Client: Which surface of the target does the binder cover?

Consultant: On this phage tail assembly protein from Elstera, it covers a largely hydrophobic helical face, the N-terminal strand beside it and a loop near the C-terminus.

Client: The target sequence is: MAVITLTHPIQVDGKDVTELTVPTRLTLGALQLMDNEKGEIGKLAGLIAGAFKIPLSSARQMDVADLGAVSEVLFPLLPTSGLGGTA

The starting antibody Fv is: VH: QVQLVQSGAEVKETGESLNISCKVSGNSFNNYPVSWVRQMPGNGLEWMGRIMAENGQINYRPSFQGHVTISADKSTSTAYLQWRSLKASDTAMYYCARPAILYDPEKNDPYYNVIWGQGTMVTVSS VL: EIVMTQSPLTLPVTPGAPASISCRSSQSLLYDFLNLFLDWYLQKPGQSPQLLIYLISVRASGVPDRFSGSGSGTDFTLKISRVEAEDVGVYYCMQLSGSRDFGQGTRLEIK

Folding the sequences together gives this model.
Amino acid sequence: MAVITLTHPIQVDGKDVTELTVPTRLTLGALQLMDNEKGEIGKLAGLIAGAFKIPLSSARQMDVADLGAVSEVLFPLLPTSGLGGTA
Amino acid sequence: QVQLVQSGAEVKETGESLNISCKVSGNSFNNYPVSWVRQMPGNGLEWMGRIMAENGQINYRPSFQGHVTISADKSTSTAYLQWRSLKASDTAMYYCARPAILYDPEKNDPYYNVIWGQGTMVTVSS
Amino acid sequence: EIVMTQSPLTLPVTPGAPASISCRSSQSLLYDFLNLFLDWYLQKPGQSPQLLIYLISVRASGVPDRFSGSGSGTDFTLKISRVEAEDVGVYYCMQLSGSRDFGQGTRLEIK
């Protein structure tokens, strides 16, 4: 299992968490959590919650400084992310 | 803490094969992707592709797909870039790069960065 | 994948003067939040590239506060408030989505 390390802890179920398990795929549930939110930051938080399998309230605690590492492991999984595989 | 050390410079001829390497020292090779970036002489940076060693996911820029192969060996923490048949236009500097969470012991603070290898110069003569 | 276009391609600057580098993407990404993931790199002469700024405006560790990034959508800017001799090199923007799309580079020179 691959993990990313957070520079700033988040709380998940009342516990400080500094590592998130790297997702290997996105589910329709994760995309639905993204679609349920308003605005680009809200949708990003929903996607993070669904992909990393944490509550939305926990995803909203994530520091901006940690979004670099998150994007590196998360965004290649998006269906139309421009994965460099398109001609 | 995290260092990417690339294999040495190569002088090859058109049609030859080549495998260059990027060894990642430090923790967590499997946790973050390794990218390969080409810089042709006098030109800018071109992302070629990446590999996530833990799950084997590989993504290529379309212009490089089929021409190069990206791979990794988890047991040696090494990423590879391979050509089956070099072209003169493959003459370039090749970098590997990897995101990392680093630790500054003086500030007692983890921080994000992207770590680059020193580069591998590949020269292909016709 | 998208095309990132930088302007100017060569930027001669008097020491101590401000500098500004523009980066434009060829199109907005399908998911609007992806547009936020715009990095700036510096490649000093004879060196590997180094991260300066990520997420449009977040300075990497050790990067002086004279460097700042801004922008939204498809238009982004790197500013150096007071250029120093150590700032010489080639600056690249890069849009990260699932791939990494670099601009052509802007060569900063001291005149």

How should I read your answers?

Consultant: Every structure is computed, and every change in binding reflects a model's assessment of the predicted interface, with nothing measured. Numbering is sequential along each chain. Binder residues are marked heavy or light, and the rest are the target's. Each candidate is compared with the template, the best design so far.

Client: What does light L36V do? That CDR-L1 leucine grazes E40 and I41.

Consultant: The candidate ranks lower and is dropped. Valine only brushes E40. Its shorter reach may matter, though such faint contacts explain little.

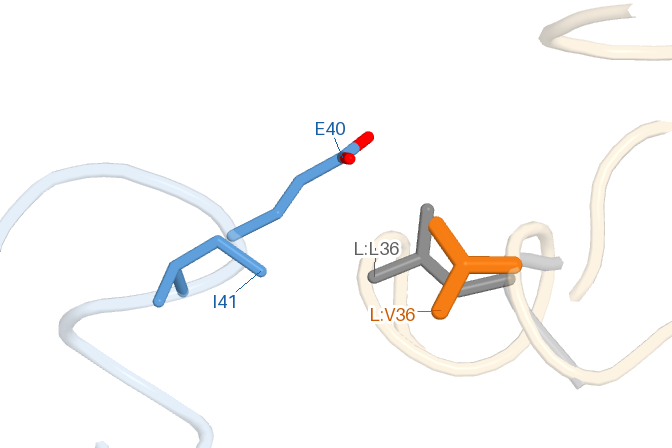
Light L36V beside E40 and I41, with the old side chain gray, the new one orange and target residues blue. These views use one predicted model apiece and draw its polar contacts as dashes; some don't hold up in repeat predictions, and the text doesn't count them.

Client: What about heavy P110A with light Y54K, L55N and S97E? Heavy P110 rests on T7. Light Y54 hydrogen-bonds to the A65 backbone and lies on G68, light L55 meets V64 and L67, and light S97 skims F75 and P76.

Consultant: Predicted affinity decreases sharply, so the template stays. The model cannot place this binder reliably. Charged and polar groups may suit the greasy helical face poorly, but no single swap can be blamed.

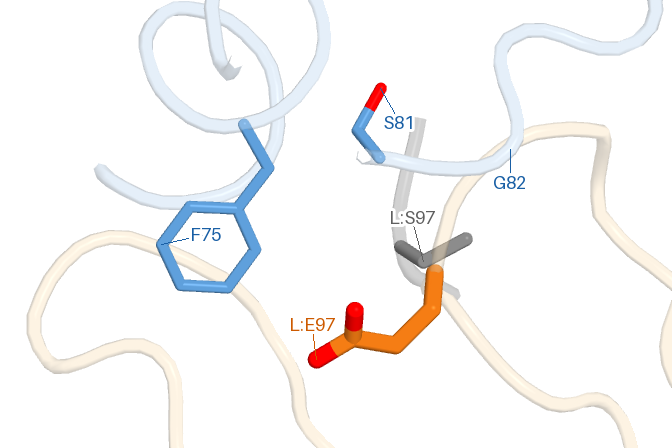
Light S97E laid onto the template's pose, near F75, S81 and G82.

Client: And heavy P33K, R50Y, I101L and P110Q? In that order, the old residues touch E72, P76, both T5 and T7, and T7.

Consultant: This ranks far lower and is discarded. With no dependable pose, there are no new contacts to read. Replacing prolines could loosen the loops, but that is conjecture.

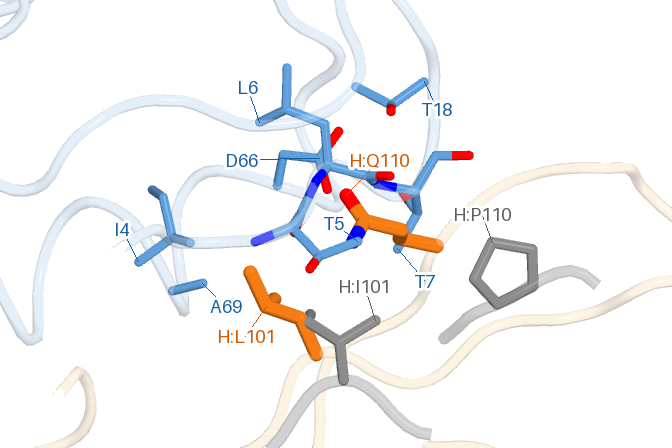
Heavy I101L and P110Q laid onto the template's pose, near T5, T7 and A69.

Client: How about heavy E54Q with light F33L, L34N and L96Y? Heavy E54 touches M1 and A2, bonding to the M1 backbone. Light F33 nestles among M34, E40, K43, L44, L47 and F75. Light L34 covers F75 and L78, and light L96 grazes S71, E72 and F75.

Consultant: A large decrease in predicted affinity rules it out. Heavy Q54 keeps only A2, light L33 loses E40, L47 and F75, and light N34 has no lasting contact. Light Y96 meets F75, and hydrogen bonds shift elsewhere. Thinner hydrophobic packing by CDR-L1 is a plausible cause, though the swaps are not separated.

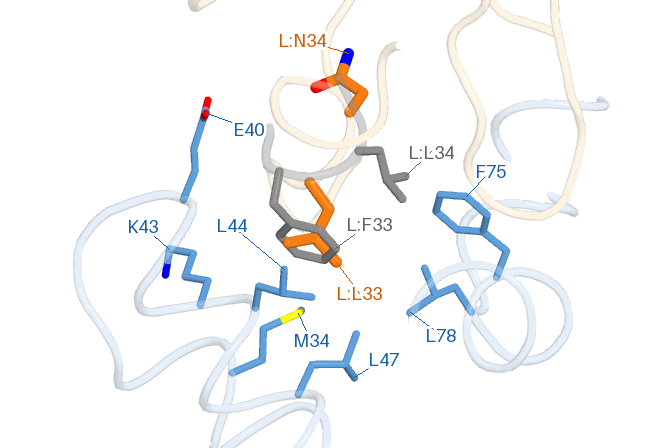
Light F33L and L34N among M34, L44, L47, F75 and L78.

Client: What happens with heavy N55H? This CDR-H2 asparagine just reaches T24.

Consultant: It ranks higher and becomes the template. Histidine lies against V22 and T24, so its broader ring probably turns a glancing touch into useful packing.

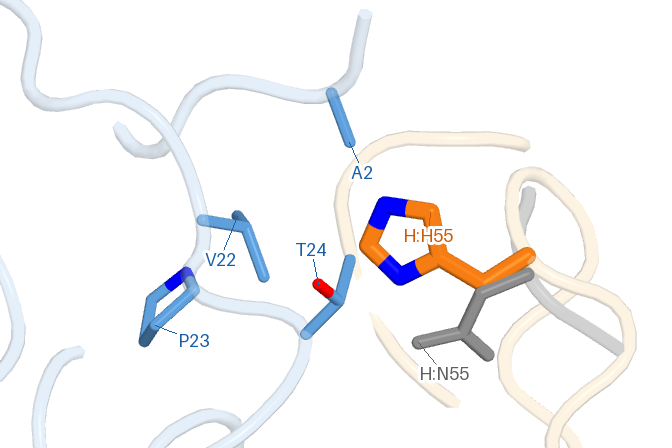
Heavy N55H near V22 and T24.

Client: And light G98Q, where the CDR-L3 glycine skims F75 and P76?

Consultant: Predicted affinity increases, and the swap is carried forward. Glutamine reaches L78, T80 and L83 and hydrogen-bonds to the P79 backbone, although heavy H55 leaves V22. Glycine has no side chain to offer, so the gain likely comes from engaging this loop and its exposed backbone.

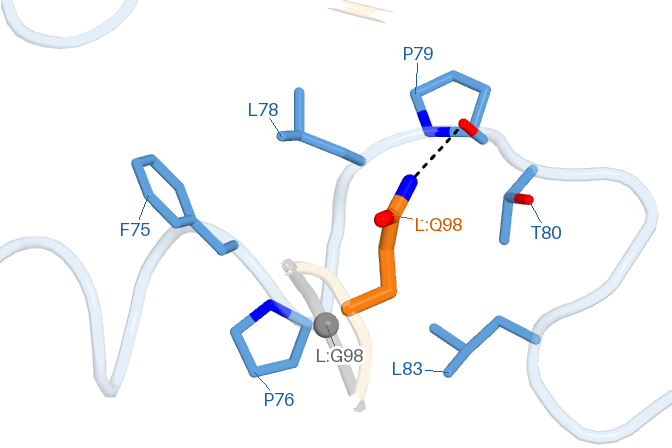
Light G98Q beside L78, P79, T80 and L83.

Client: What of heavy P99R and I101Q with light Y31V and L55N? Heavy P99 sits against E72, and heavy I101 by the N-terminal strand. Light Y31 covers M34, L78 and P79, and light L55 touches L67.

Consultant: The candidate ranks much lower, leaving the template in place. Heavy R99 forms a salt bridge with E72 and heavy Q101 bonds to the T5 backbone, but heavy Y112 loses its bond to E72. Light V31 touches only L83, and light N55 grazes L67 and G68. The new polar contacts apparently cannot offset the combined losses.

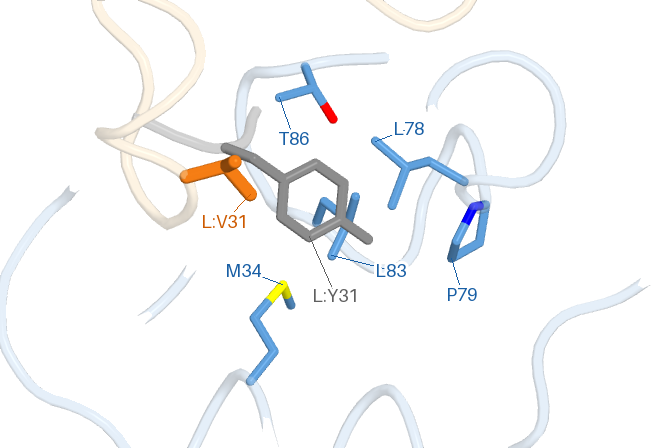
Light Y31V near M34, L78, P79 and L83.

Client: How does heavy Y32L fare? The CDR-H1 tyrosine contacts I4 and A69 and hydrogen-bonds to the T5 backbone.

Consultant: Predicted affinity decreases, so tyrosine stays. Leucine retains only I4, while heavy I101 shifts from T5 to A69. Without the ring and hydroxyl, this position seems unable to bridge strand and helix.

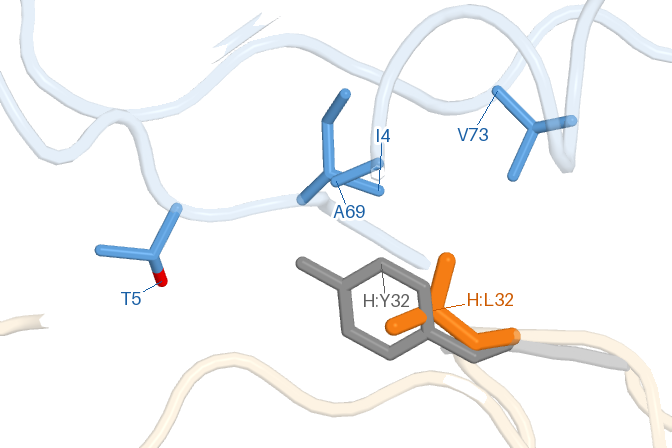
Heavy Y32L near I4, T5 and A69.

Client: And light L55N alone, replacing the CDR-L2 leucine against L67?

Consultant: The ranking is essentially unchanged, and the template keeps leucine. Asparagine bonds to the G68 backbone, perhaps making up for lost packing. Elsewhere, light Y31 gains a bond to the P79 backbone, heavy Y32 loses its bond to T5, and heavy I101 leaves T7. This swap alone is unlikely to explain the drops in the combinations containing it.

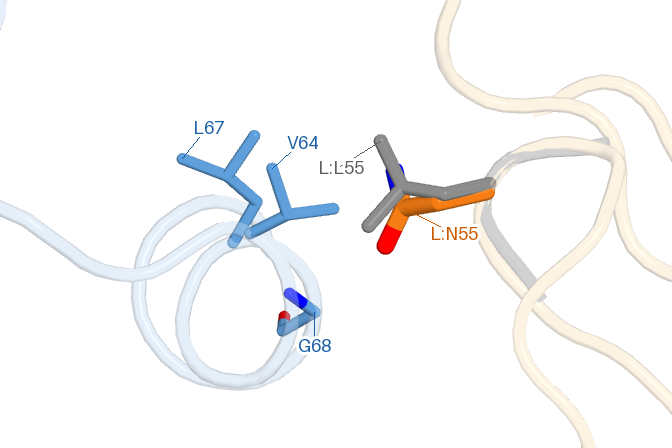
Light L55N near V64, L67 and G68.

Client: What about heavy H55V, G56A and P110K with light R100Y? Heavy H55 rests on T24, heavy G56 has no regular contact, heavy P110 touches T7, and light R100 makes a salt bridge with E72.

Consultant: Together they rank higher, and all enter the template. Heavy V55 keeps T24, heavy A56 stays clear of the target, heavy K110 spans T5 and T7, and light Y100 hydrogen-bonds to E72. Heavy E54 gains a bond to the M1 backbone, light Q98 gains one to the L78 backbone, and light L96 settles against S71. Broader contact may explain the increase, but the credit belongs to the set.

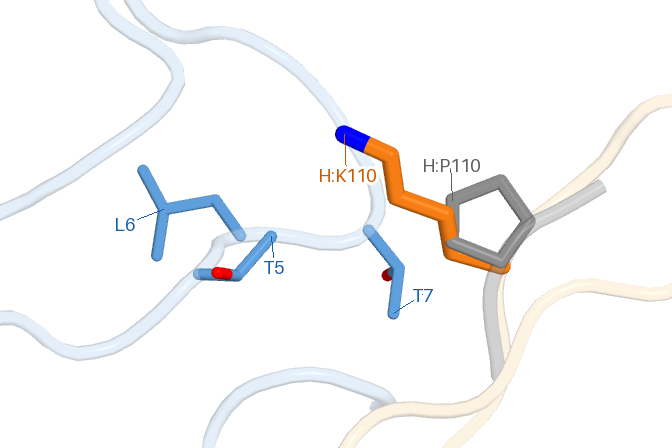
Heavy P110K beside T5, L6 and T7.

Client: And light L30H, Y31Q, D32K and Q98F? Light L30 touches S81, light Y31 covers M34, L78 and P79, and light D32 lies against the like-charged E40. Light Q98 contacts L78 and T80 and bonds to the L78 and P79 backbone.

Consultant: This one ranks lower and is set aside. Light H30 loses contact, light Q31 keeps only M34, and light F98 keeps only T80, having no side-chain group for those backbone bonds. Light K32 touches E40 without a salt bridge. A weaker hold on the C-terminal loop probably outweighs any relief of repulsion.

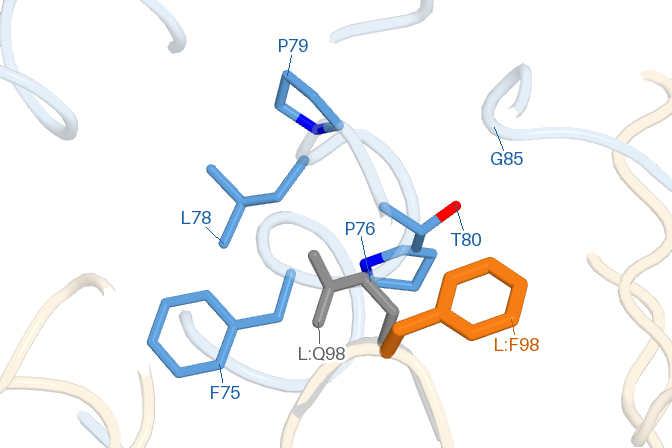
Light Q98F near L78, P79 and T80.

Client: What does light Y31T do by itself, replacing that ring over M34, L78 and P79?

Consultant: Predicted affinity decreases, and the template is retained. Threonine makes no persistent contact, light F33 loses L78, and light Q98 loses T80. The large ring appears both to cover this patch and to support its neighbours, which also fits the reduced contact of valine and glutamine here.

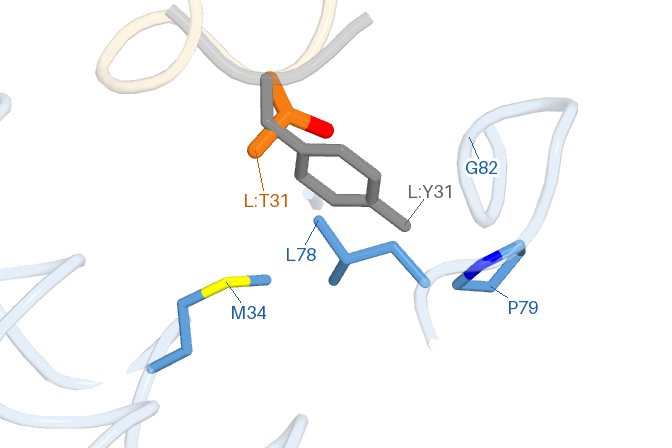
Light Y31T near M34, L78 and P79.

Client: How about heavy P33K alone? The CDR-H1 proline sits against E72.

Consultant: It ranks far lower, so proline remains. Lysine forms a salt bridge with E72 and bonds to its backbone, but heavy N31 and Y32 lose their backbone bonds to V3 and T5 as heavy F29 and N30 move onto the strand. Proline probably holds this loop in shape. The swap may also have harmed the earlier combination containing it.

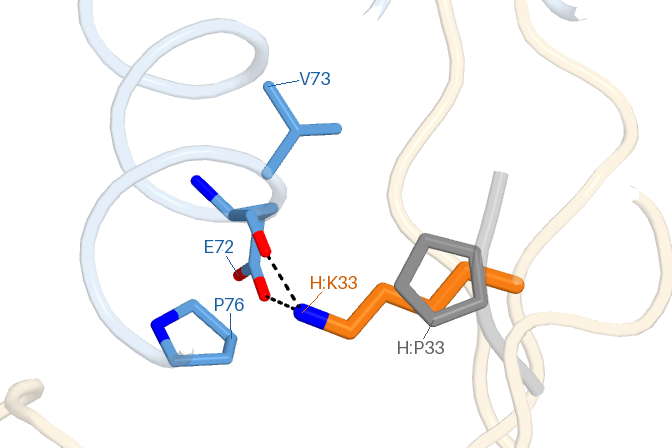
Heavy P33K near E72, V73 and P76.

Client: And light F37P? That phenylalanine lies against L44, L67, S71 and F75.

Consultant: Predicted affinity decreases steeply, and the swap is rejected. No trustworthy pose emerges. Proline likely leaves a hydrophobic hollow unfilled and may also distort the binder's backbone.

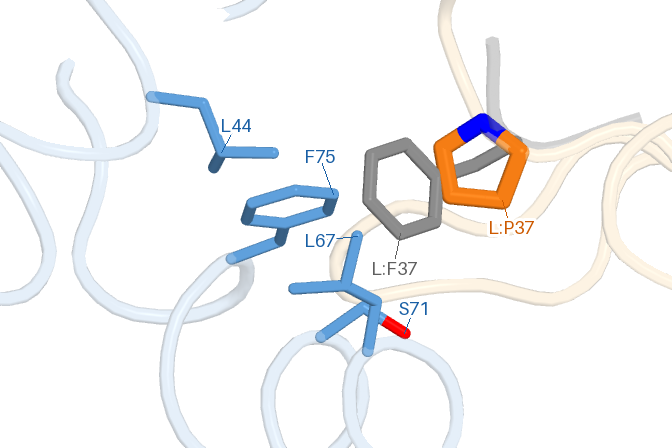
Light F37P laid onto the template's pose, among L44, L67, S71 and F75.

Client: What happens with heavy Y112E? The CDR-H3 tyrosine lies over G68 and A69 and hydrogen-bonds to E72.

Consultant: The candidate ranks much lower and is not kept. Glutamate holds no stable contact, and despite new touches elsewhere, heavy I101 leaves T5 and heavy K110 leaves T5 and T7. A flat ring suits the surface left open by small helix residues, whereas an acid presumably covers it poorly and repels E72.

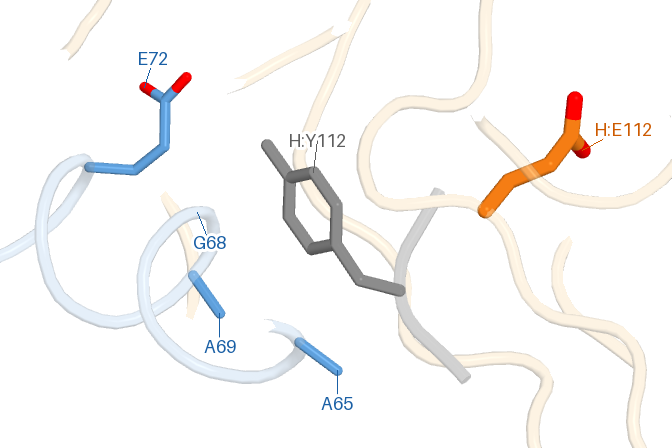
Heavy Y112E near G68, A69 and E72.

Client: Which design comes out best?

Consultant: The one carrying heavy N55V, G56A and P110K with light G98Q and R100Y. It ranks far higher than the start, with a confidently predicted interface.

Its sequence is: VH: QVQLVQSGAEVKETGESLNISCKVSGNSFNNYPVSWVRQMPGNGLEWMGRIMAEVAQINYRPSFQGHVTISADKSTSTAYLQWRSLKASDTAMYYCARPAILYDPEKNDKYYNVIWGQGTMVTVSS VL: EIVMTQSPLTLPVTPGAPASISCRSSQSLLYDFLNLFLDWYLQKPGQSPQLLIYLISVRASGVPDRFSGSGSGTDFTLKISRVEAEDVGVYYCMQLSQSYDFGQGTRLEIK

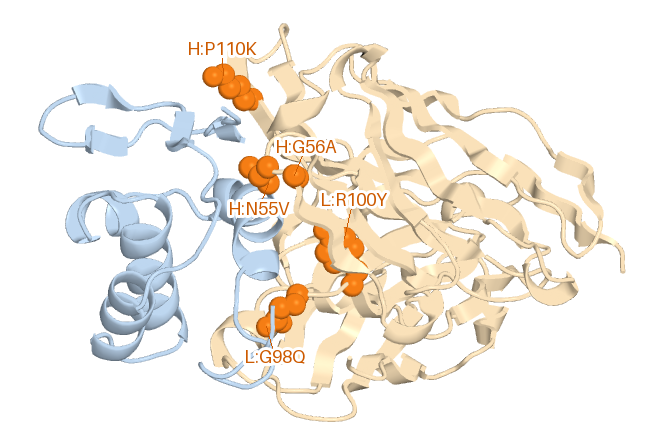
The final complex, with the target pale blue, the binder pale orange and side chains differing from the start as orange spheres.

Client: So what does this target want from a binder?

Consultant: The predictions favor aromatic rings at light F37 against L44, L67 and F75, light Y31 over M34 and L78, heavy Y112 over G68 and A69, and heavy Y32 beside the strand. Light F33 and L34 extend the hydrophobic cover, though they change only within a group.

They also favor glutamine at light 98 to bond with the C-terminal loop's backbone, a side chain that packs against T24 at heavy 55, and proline at heavy 33. Heavy K110 and light Y100 are supported as part of a set, while light 55 accepts leucine or asparagine.

The predictions argue against shrinking the rings, shortening light L36 or putting an acid at heavy 112. They also discourage adding a positive charge just to pair with E72: both candidates that add such a salt bridge rank far lower, while the best design meets E72 with neutral tyrosines.